Target, bacterial ferrous iron transport protein A: MKQNDAQKKTITLEDLQPGDEAIISGYSEEIADELRLLEMGLIIGSAVRMIRRAPLGDPLQIRIRGFDLSLRRNVARGILATPTPLK

Starting antibody Fv: VH: EVKLEESGGGLVQPGGSMKLSCVASGITFSKYFVSWVRQSPEKGLEWVAEILPDMFAYATHYAASVKGRFTISRDDSKSSVYLQMNNLRPEDTGIYYCTTLSYKKGVSSYWGQGTSLTVSS VL: DIVLTQSPASLAVSLGQRATISCRASESLRGPRFDLLNWFQQRPGQPPKLLIYAADKLASGVPARFSGSGSGTDFSLNIHPMEEDDTAMYFCQQLYNFPRTFGGGTKLEIK

The predicted pose of the binder on its target:
Amino acid sequence: MKQNDAQKKTITLEDLQPGDEAIISGYSEEIADELRLLEMGLIIGSAVRMIRRAPLGDPLQIRIRGFDLSLRRNVARGILATPTPLK
Amino acid sequence: EVKLEESGGGLVQPGGSMKLSCVASGITFSKYFVSWVRQSPEKGLEWVAEILPDMFAYATHYAASVKGRFTISRDDSKSSVYLQMNNLRPEDTGIYYCTTLSYKKGVSSYWGQGTSLTVSS
Amino acid sequence: DIVLTQSPASLAVSLGQRATISCRASESLRGPRFDLLNWFQQRPGQPPKLLIYAADKLASGVPARFSGSGSGTDFSLNIHPMEEDDTAMYFCQQLYNFPRTFGGGTKLEIK
């Protein structure tokens, strides 16, 4: 499935606020290096949780599969996700 | 051609410190993660530490056996990765390799020749 | 930590025959699209060399007589036909989670 239906808003990981959760749904062409993303678990269908961002907004820290991972803002902007309602 | 070369190994007493270096050529180093992997007859291959490229904000990860004692760092302007090893134990003895994967034109691994560390009285 | 158990620890195979090496993971290595398991060959006196990535995909420059199979927790490396230069240690490695871990290795020899 490439994206959820038109009723769900597609966002990027950069759009998340601390505490938000989302399911990865796609990538921009610039960051679609699947194998590096795969090693970190940043692949379509993966659940992520936004933990915090540095004071200047870069990098972001997210949680995936039980470990924390830092991302540059431009990378987070290129990872598409669908917000997970209430948890 | 891609080359990785480790240096800095030697003999050290328990409780001592040592710093390993890994220098890369033939790749755009800043785009690659680098791992340290050690090898001994007793434990075989053991992943030690990894430093991610800039896209992951140079995040670091460590094996439980070395966390708090070892620090991995990188200097992309020098195409180098370092492993600062403190409070060394005999079980840290082995051959230390730096290694990465390239995803350009297929998938390949690159490994140095290794540098030997002996932790012994 | 994900434990990888290789079997057998040692294997002798006649030239031209099939060698099969197994790797079992303590938990599933399945990502959404492929299994995060690599195979390495280490010849005496040399660093390891990647043979197979993502469980069943050949690394660059690796001959087609090497193949990987399996999914989830059970994986195999096959070598057919066995050649003299295949005498080496073979290791599986998981990239599913941190810390990364290796199997204990399998020594392969010509019978």

The site on the target spans a helix from Leu35 to Met40, the loop after it, and a strand from Phe67 to Leu71 flanked by Arg65 and Arg72. All structures and binding changes here are computed, and none is confirmed by measurement. Each antibody chain is numbered sequentially. Every trial modifies the template, the best design so far.

## Trial 1

Q: Heavy-chain Met55 in CDR-H2 rests against target Val75 and shares a backbone hydrogen bond with Arg72. What does M55L do?

A: It is predicted to destabilize the complex. No reliable pose emerges, but branched leucine may fit less well than flexible methionine.

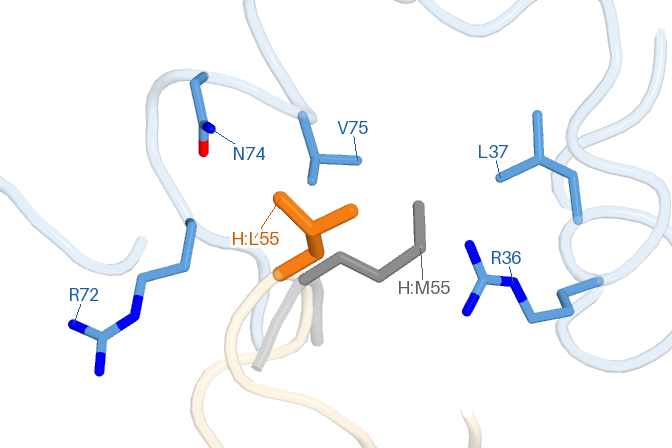
Heavy-chain M55L near target Arg72 and Val75, with the old side chain gray, the new one orange and target residues blue. Only one of the repeated predictions is pictured each time, with dashes for its possible hydrogen bonds; the description keeps to bonds found in a majority of the models.

## Trial 2

Q: Light-chain Leu36 in CDR-L1 touches target Leu38. How does L36Y fare?

A: It comes out ahead in the prediction and becomes the template. Tyrosine lies against target Arg65 and hydrogen-bonds to it, while heavy-chain Met55 picks up target Leu37. The longer, hydroxyl-tipped side chain probably helps by reaching a polar partner that leucine cannot.

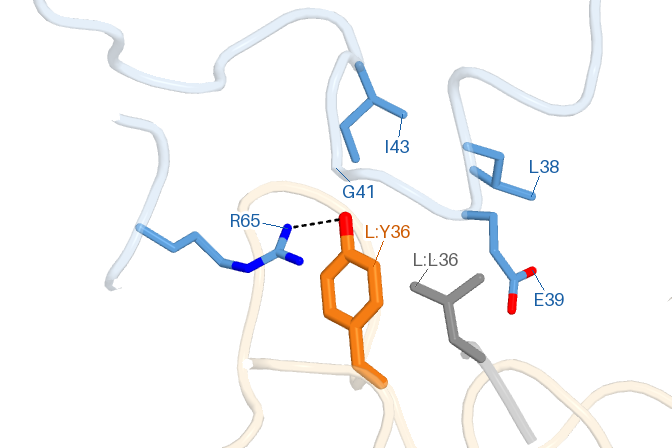
Light-chain L36Y with target Leu38, Glu39 and Arg65.

## Trial 3

Q: Heavy-chain Ala57 meets target Pro59, and light-chain Leu95 meets Glu39. What follows from heavy-chain A57F with light-chain L95Y?

A: The pair falls behind in the prediction. Phe57 adds target Ser70, Leu71 and Arg72, and Tyr95 stays on Glu39, but heavy-chain Lys31 loses its backbone hydrogen bond to target Arg36. The added bulk may shift the antibody along the helix.

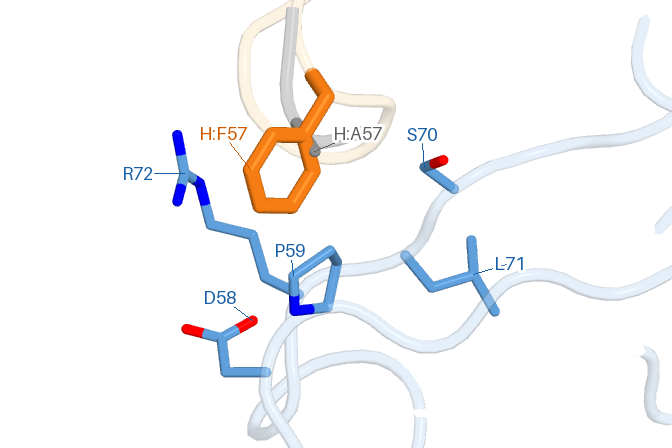
Heavy-chain A57F among target Pro59, Ser70, Leu71 and Arg72.

## Trial 4

Q: Light-chain Pro32 covers target Ile43, Gly45 and Ser46, while light-chain Phe98 sits against Met40 and Phe67. What about P32K/F98D?

A: The complex is predicted to be strongly destabilized, and its arrangement is uncertain. Putting charges on largely nonpolar patches is a plausible cause, though neither replacement is tested alone.

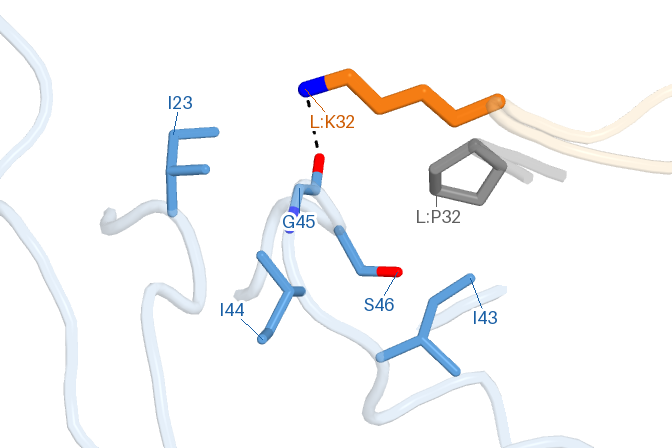
Light-chain P32K beside target Ile43, Gly45 and Ser46.

## Trial 5

Q: With heavy-chain Ala57 on target Pro59 and light-chain Leu95 on Glu39, how does heavy-chain A57K with light-chain L95I compare?

A: It is predicted to destabilize the complex. Lys57 reaches target Ser70 and Arg72, and Ile95 trades Glu39 for a backbone hydrogen bond to Arg65. Repulsion from Arg72 may contribute, and as in trial 3, heavy-chain Lys31 loses its bond to target Arg36.

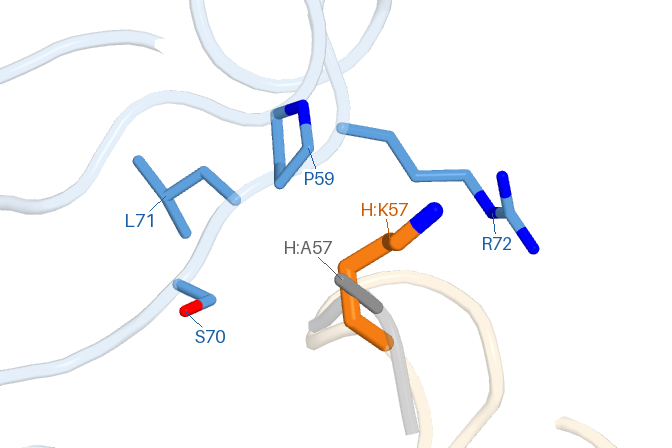
Heavy-chain A57K near target Pro59, Ser70 and Arg72.

## Trial 6

Q: Heavy-chain Phe33 leans on target Glu39, which heavy-chain Leu101 only grazes. What is the effect of F33E/L101S?

A: The pair is predicted to stabilize the complex and is carried forward. Glu33 sits near the like-charged Glu39, Ser101 remains marginal, and light-chain Leu95 gains a backbone hydrogen bond to target Arg65. These contacts do not readily explain the gain, though less hydrophobic bulk around Glu39 might help.

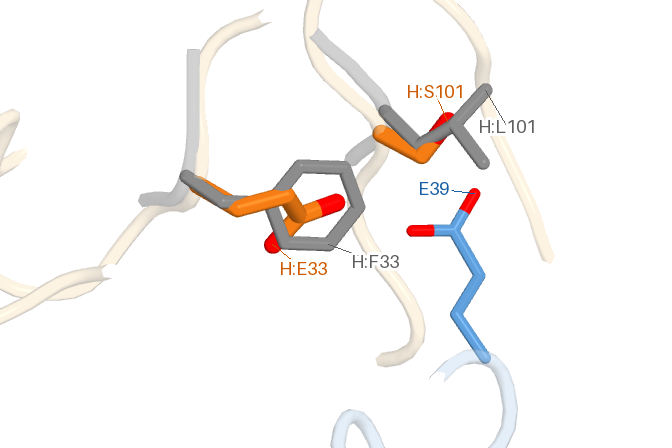
Heavy-chain F33E/L101S around target Glu39.

## Trial 7

Q: Heavy-chain Phe56 nestles among target Leu37, Met40, Leu42, Leu69 and Leu71. Heavy-chain Ser101 skims Glu39, and light-chain Tyr36 bonds to Arg65. What happens with heavy-chain F56N/S101F and light-chain Y36W?

A: This design comes out far behind in the prediction, without a dependable pose. Polar asparagine probably suits the hydrophobic pocket poorly, and tryptophan lacks tyrosine's hydroxyl, but the three effects cannot be separated.

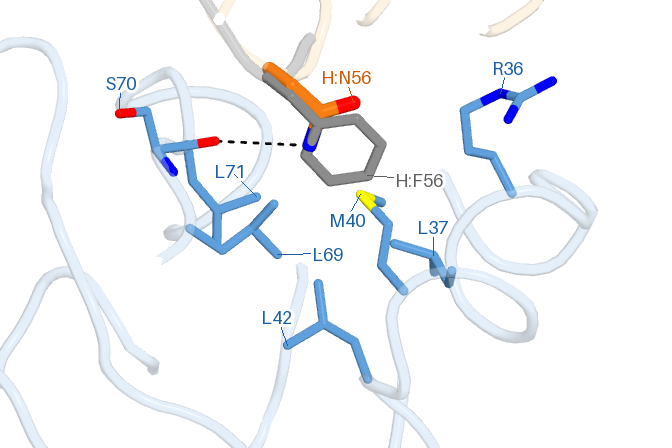
Heavy-chain F56N amid target Leu37, Met40, Leu42, Leu69 and Leu71.

## Trial 8

Q: Heavy-chain Tyr32 has no lasting target contact. Light-chain Phe34 touches target Leu38 and Ile43, and light-chain Phe98 touches Phe67. Where does heavy-chain Y32F with light-chain F34Y/F98Y land?

A: It lands ahead in the prediction, and all three replacements enter the template. Both new tyrosines keep their partners, Phe32 brushes target Arg36, and light-chain Tyr36 adds Leu38, although heavy-chain Met55 and Phe56 leave Leu37. Retaining the rings may preserve packing while allowing a small adjustment, but no single replacement can be credited.

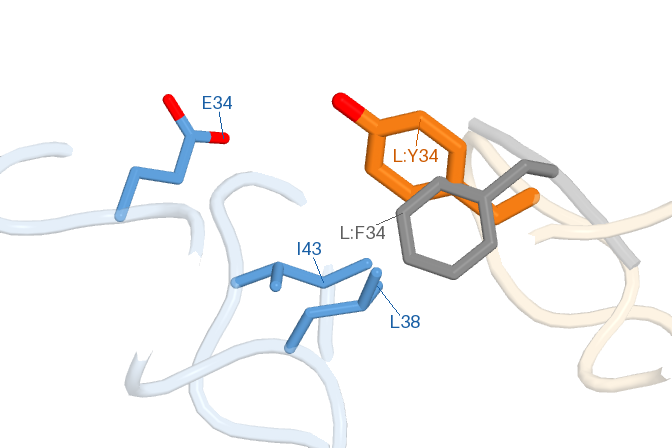
Light-chain F34Y with target Leu38 and Ile43.

## Trial 9

Q: Heavy-chain Met55 still contacts target Val75 and the Arg72 backbone. What does M55L do in this template?

A: A large destabilization is predicted. Leucine keeps both contacts and adds target Glu34, yet light-chain Tyr36 loses a hydrogen bond to the backbone of target Leu38. Together with trial 1, this suggests that methionine's unbranched shape seats the antibody better.

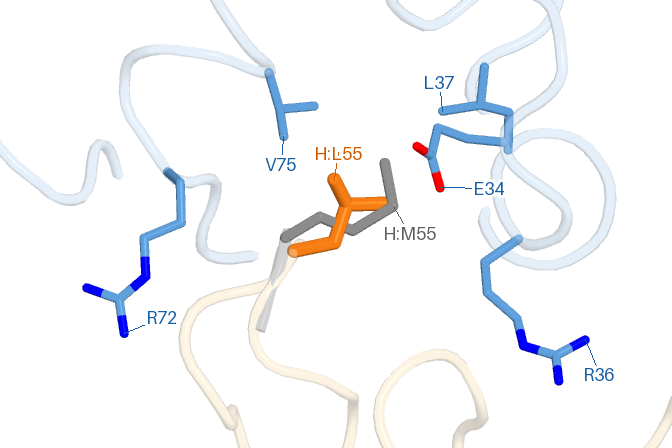
Heavy-chain M55L near target Glu34, Arg72 and Val75.

## Trial 10

Q: Heavy-chain Tyr103 in CDR-H3 lies along target Leu35 and Arg36 and hydrogen-bonds to Glu39. Light-chain Asn97 touches Gly66. How does heavy-chain Y103I with light-chain N97Q perform?

A: It trails the template in the prediction. Ile103 retains only Leu35, and Gln97 just skims target Arg65 and Phe67. Losing tyrosine's reach along the helix may outweigh the contacts gained elsewhere.

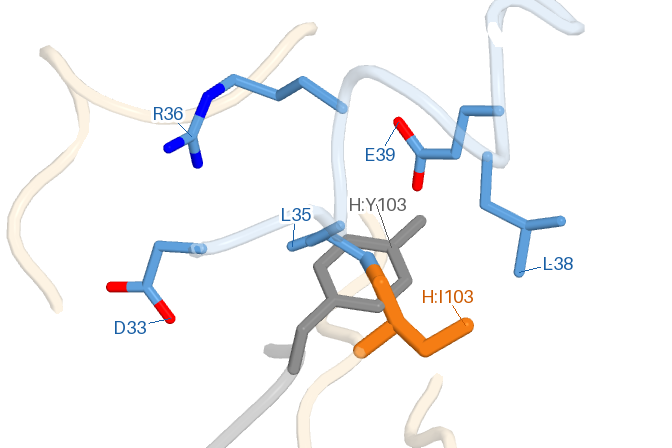
Heavy-chain Y103I facing target Leu35, Arg36 and Glu39.

## Trial 11

Q: Heavy-chain Lys31 makes a backbone hydrogen bond to target Arg36. Light-chain Arg33 forms a salt bridge with Glu34, and light-chain Leu95 contacts Glu39 and Arg65. What comes of heavy-chain K31R with light-chain R33S/L95F?

A: The combination is predicted to destabilize the complex. Arg31 keeps its bond, Ser33 gives up the salt bridge, and Phe95 stays on Glu39 but loses the backbone bond to Arg65. A ring may be awkward at position 95, as trial 3 also hints, but the cause is unresolved.

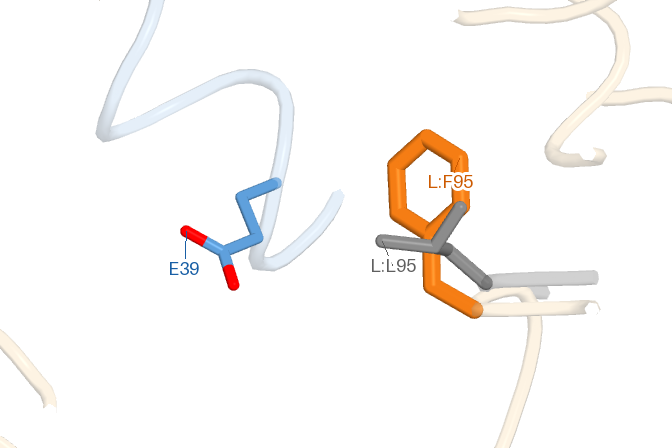
Light-chain L95F next to target Glu39.

## Trial 12

Q: Heavy-chain Phe56 sits among target Met40, Leu42, Leu69 and Leu71, and light-chain Tyr34 rests on Leu38 and Ile43. What about heavy-chain F56K with light-chain Y34F?

A: The prediction puts it far behind and yields no trustworthy pose. Burying lysine's charge is the likelier problem, since earlier templates accommodate phenylalanine at light-chain position 34.

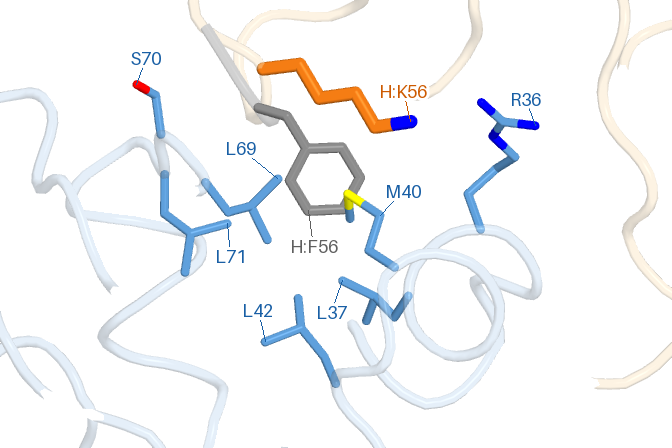
Heavy-chain F56K amid target Met40, Leu42, Leu69 and Leu71.

## Trial 13

Q: Heavy-chain Phe56 occupies the target's pocket, heavy-chain Tyr103 lines its helix, and light-chain Tyr96 lies against target Arg65 with a backbone hydrogen bond. What results from heavy-chain F56W/Y103V and light-chain Y96D?

A: These are predicted to destabilize the complex greatly, leaving the pose unsettled. Tryptophan may be too large for the pocket, while valine and aspartate both give up aromatic surface.

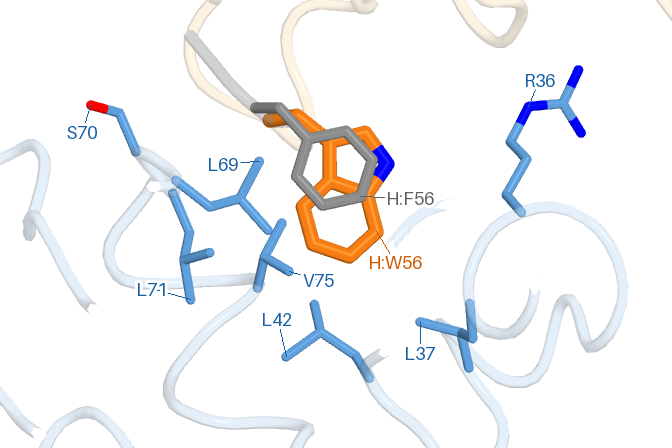
Heavy-chain F56W near target Leu37, Leu42, Leu69 and Leu71.

## Trial 14

Q: Heavy-chain Asp54 holds target Arg72 through a salt bridge and a backbone hydrogen bond, beside Phe56 in the pocket. Light-chain Arg33 pairs with target Glu34. How does heavy-chain D54W/F56V with light-chain R33K fare?

A: It comes out far behind in the prediction, with no clear docking arrangement. Tryptophan cannot form the salt bridge and valine probably underfills the pocket, whereas lysine at least preserves the charge.

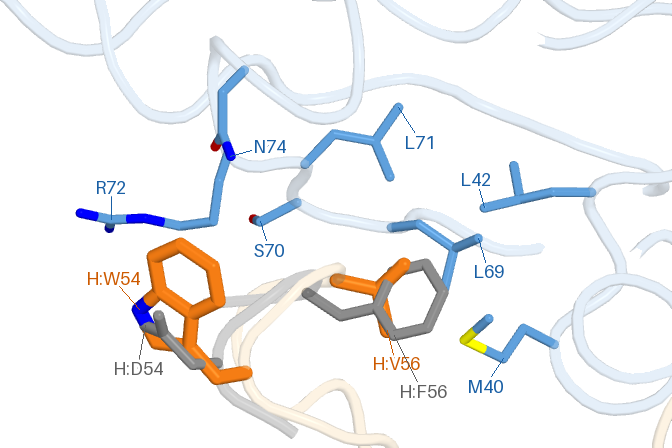
Heavy-chain D54W/F56V with target Met40, Leu69, Leu71 and Arg72.

## Trial 15

Q: Light-chain Pro32 lies on target Gly45 and Ser46, and light-chain Tyr96 on Arg65. What does P32F/Y96L do?

A: Strong destabilization is predicted, and the contacts cannot be placed reliably. Proline may be needed to shape CDR-L1, or leucine may cover Arg65 less well than a ring.

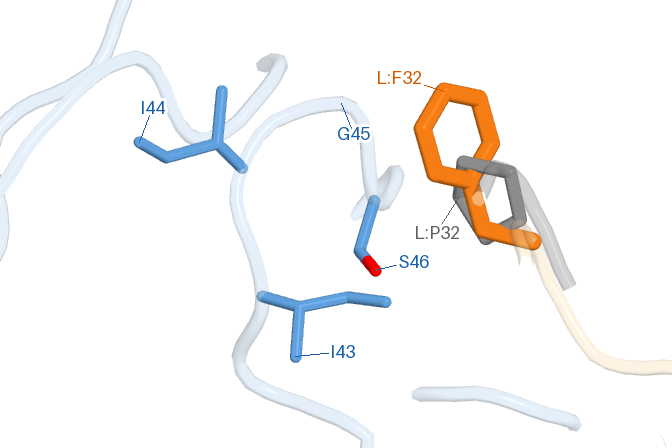
Light-chain P32F beside target Ile43, Gly45 and Ser46.

## Trial 16

Q: Light-chain Tyr96 in CDR-L3 offers target Arg65 both packing and a backbone hydrogen bond. What is the effect of Y96T alone?

A: The design drops behind in the prediction. Threonine only brushes target Arg65 and Phe67, and light-chain Tyr36 loses its bond to the backbone of target Leu38. The broad ring probably supports arginine's flat end in a way a short side chain cannot.

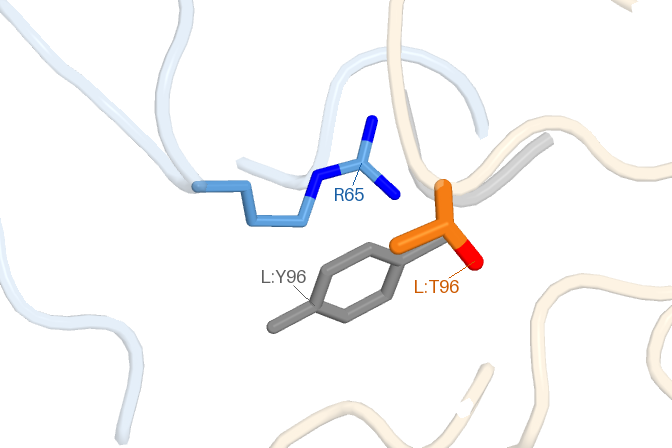
Light-chain Y96T at target Arg65.

## Trial 17

Q: Light-chain Arg33 forms a salt bridge with target Glu34, while light-chain Asp35 has no steady target partner. What follows from R33G/D35N?

A: The pair is predicted to stabilize the complex and is kept. Neither new residue holds a steady contact, and heavy-chain Tyr103 loses its hydrogen bond to target Glu39. However, heavy-chain Met55 and Phe56 regain target Leu37, and Phe56 adds Arg36. A more flexible CDR-L1 may let the antibody settle better, though this is uncertain.

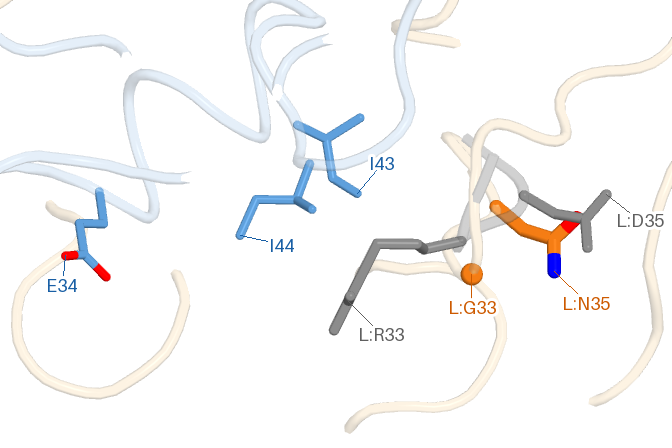
Light-chain R33G/D35N near target Glu34, Ile43 and Ile44.

## The final design

The design from trial 17 is the best overall, far ahead of the start in the prediction and with a confidently modelled interface. It carries heavy-chain Y32F/F33E/L101S and light-chain R33G/F34Y/D35N/L36Y/F98Y.

Final sequence: VH: EVKLEESGGGLVQPGGSMKLSCVASGITFSKFEVSWVRQSPEKGLEWVAEILPDMFAYATHYAASVKGRFTISRDDSKSSVYLQMNNLRPEDTGIYYCTTSSYKKGVSSYWGQGTSLTVSS VL: DIVLTQSPASLAVSLGQRATISCRASESLRGPGYNYLNWFQQRPGQPPKLLIYAADKLASGVPARFSGSGSGTDFSLNIHPMEEDDTAMYFCQQLYNYPRTFGGGTKLEIK

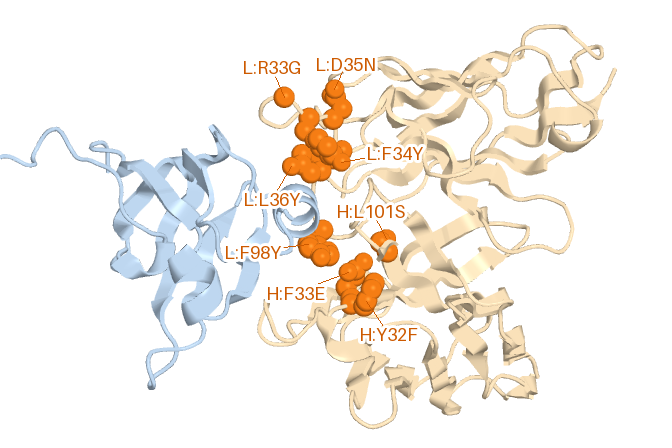
The final complex, with the target pale blue, the antibody pale orange and side chains that differ from the start as orange spheres.

## What the target wants

The predictions favor phenylalanine at heavy-chain position 56, in the pocket of target Leu37, Met40, Leu69 and Leu71. Around it they favor aspartate at 54 for target Arg72, methionine at 55 for Val75, and small alanine at 57 by Pro59. Along the target helix, heavy-chain Tyr103 supplies packing, and heavy-chain Glu33 forms a salt bridge with Arg36 in the final model.

On the light chain, the predictions favor tyrosines at 36 and 96 against target Arg65, each supported by a single-replacement trial. Tyr34 covers target Leu38 and Ile43 and hydrogen-bonds to Glu39, Tyr98 covers Met40 and Phe67, and Pro32 fits against Ile43 and Gly45. The salt bridge to target Glu34 appears dispensable.

The clearest replacements to avoid are heavy-chain M55L and light-chain Y96T. Less certainly, because they are tested only in combinations, the predictions also disfavor charges on the nonpolar patches, a different size or polarity at heavy-chain 56, bulk at heavy-chain 57, loss of the ring at heavy-chain 103, and replacing light-chain Pro32 or Leu95.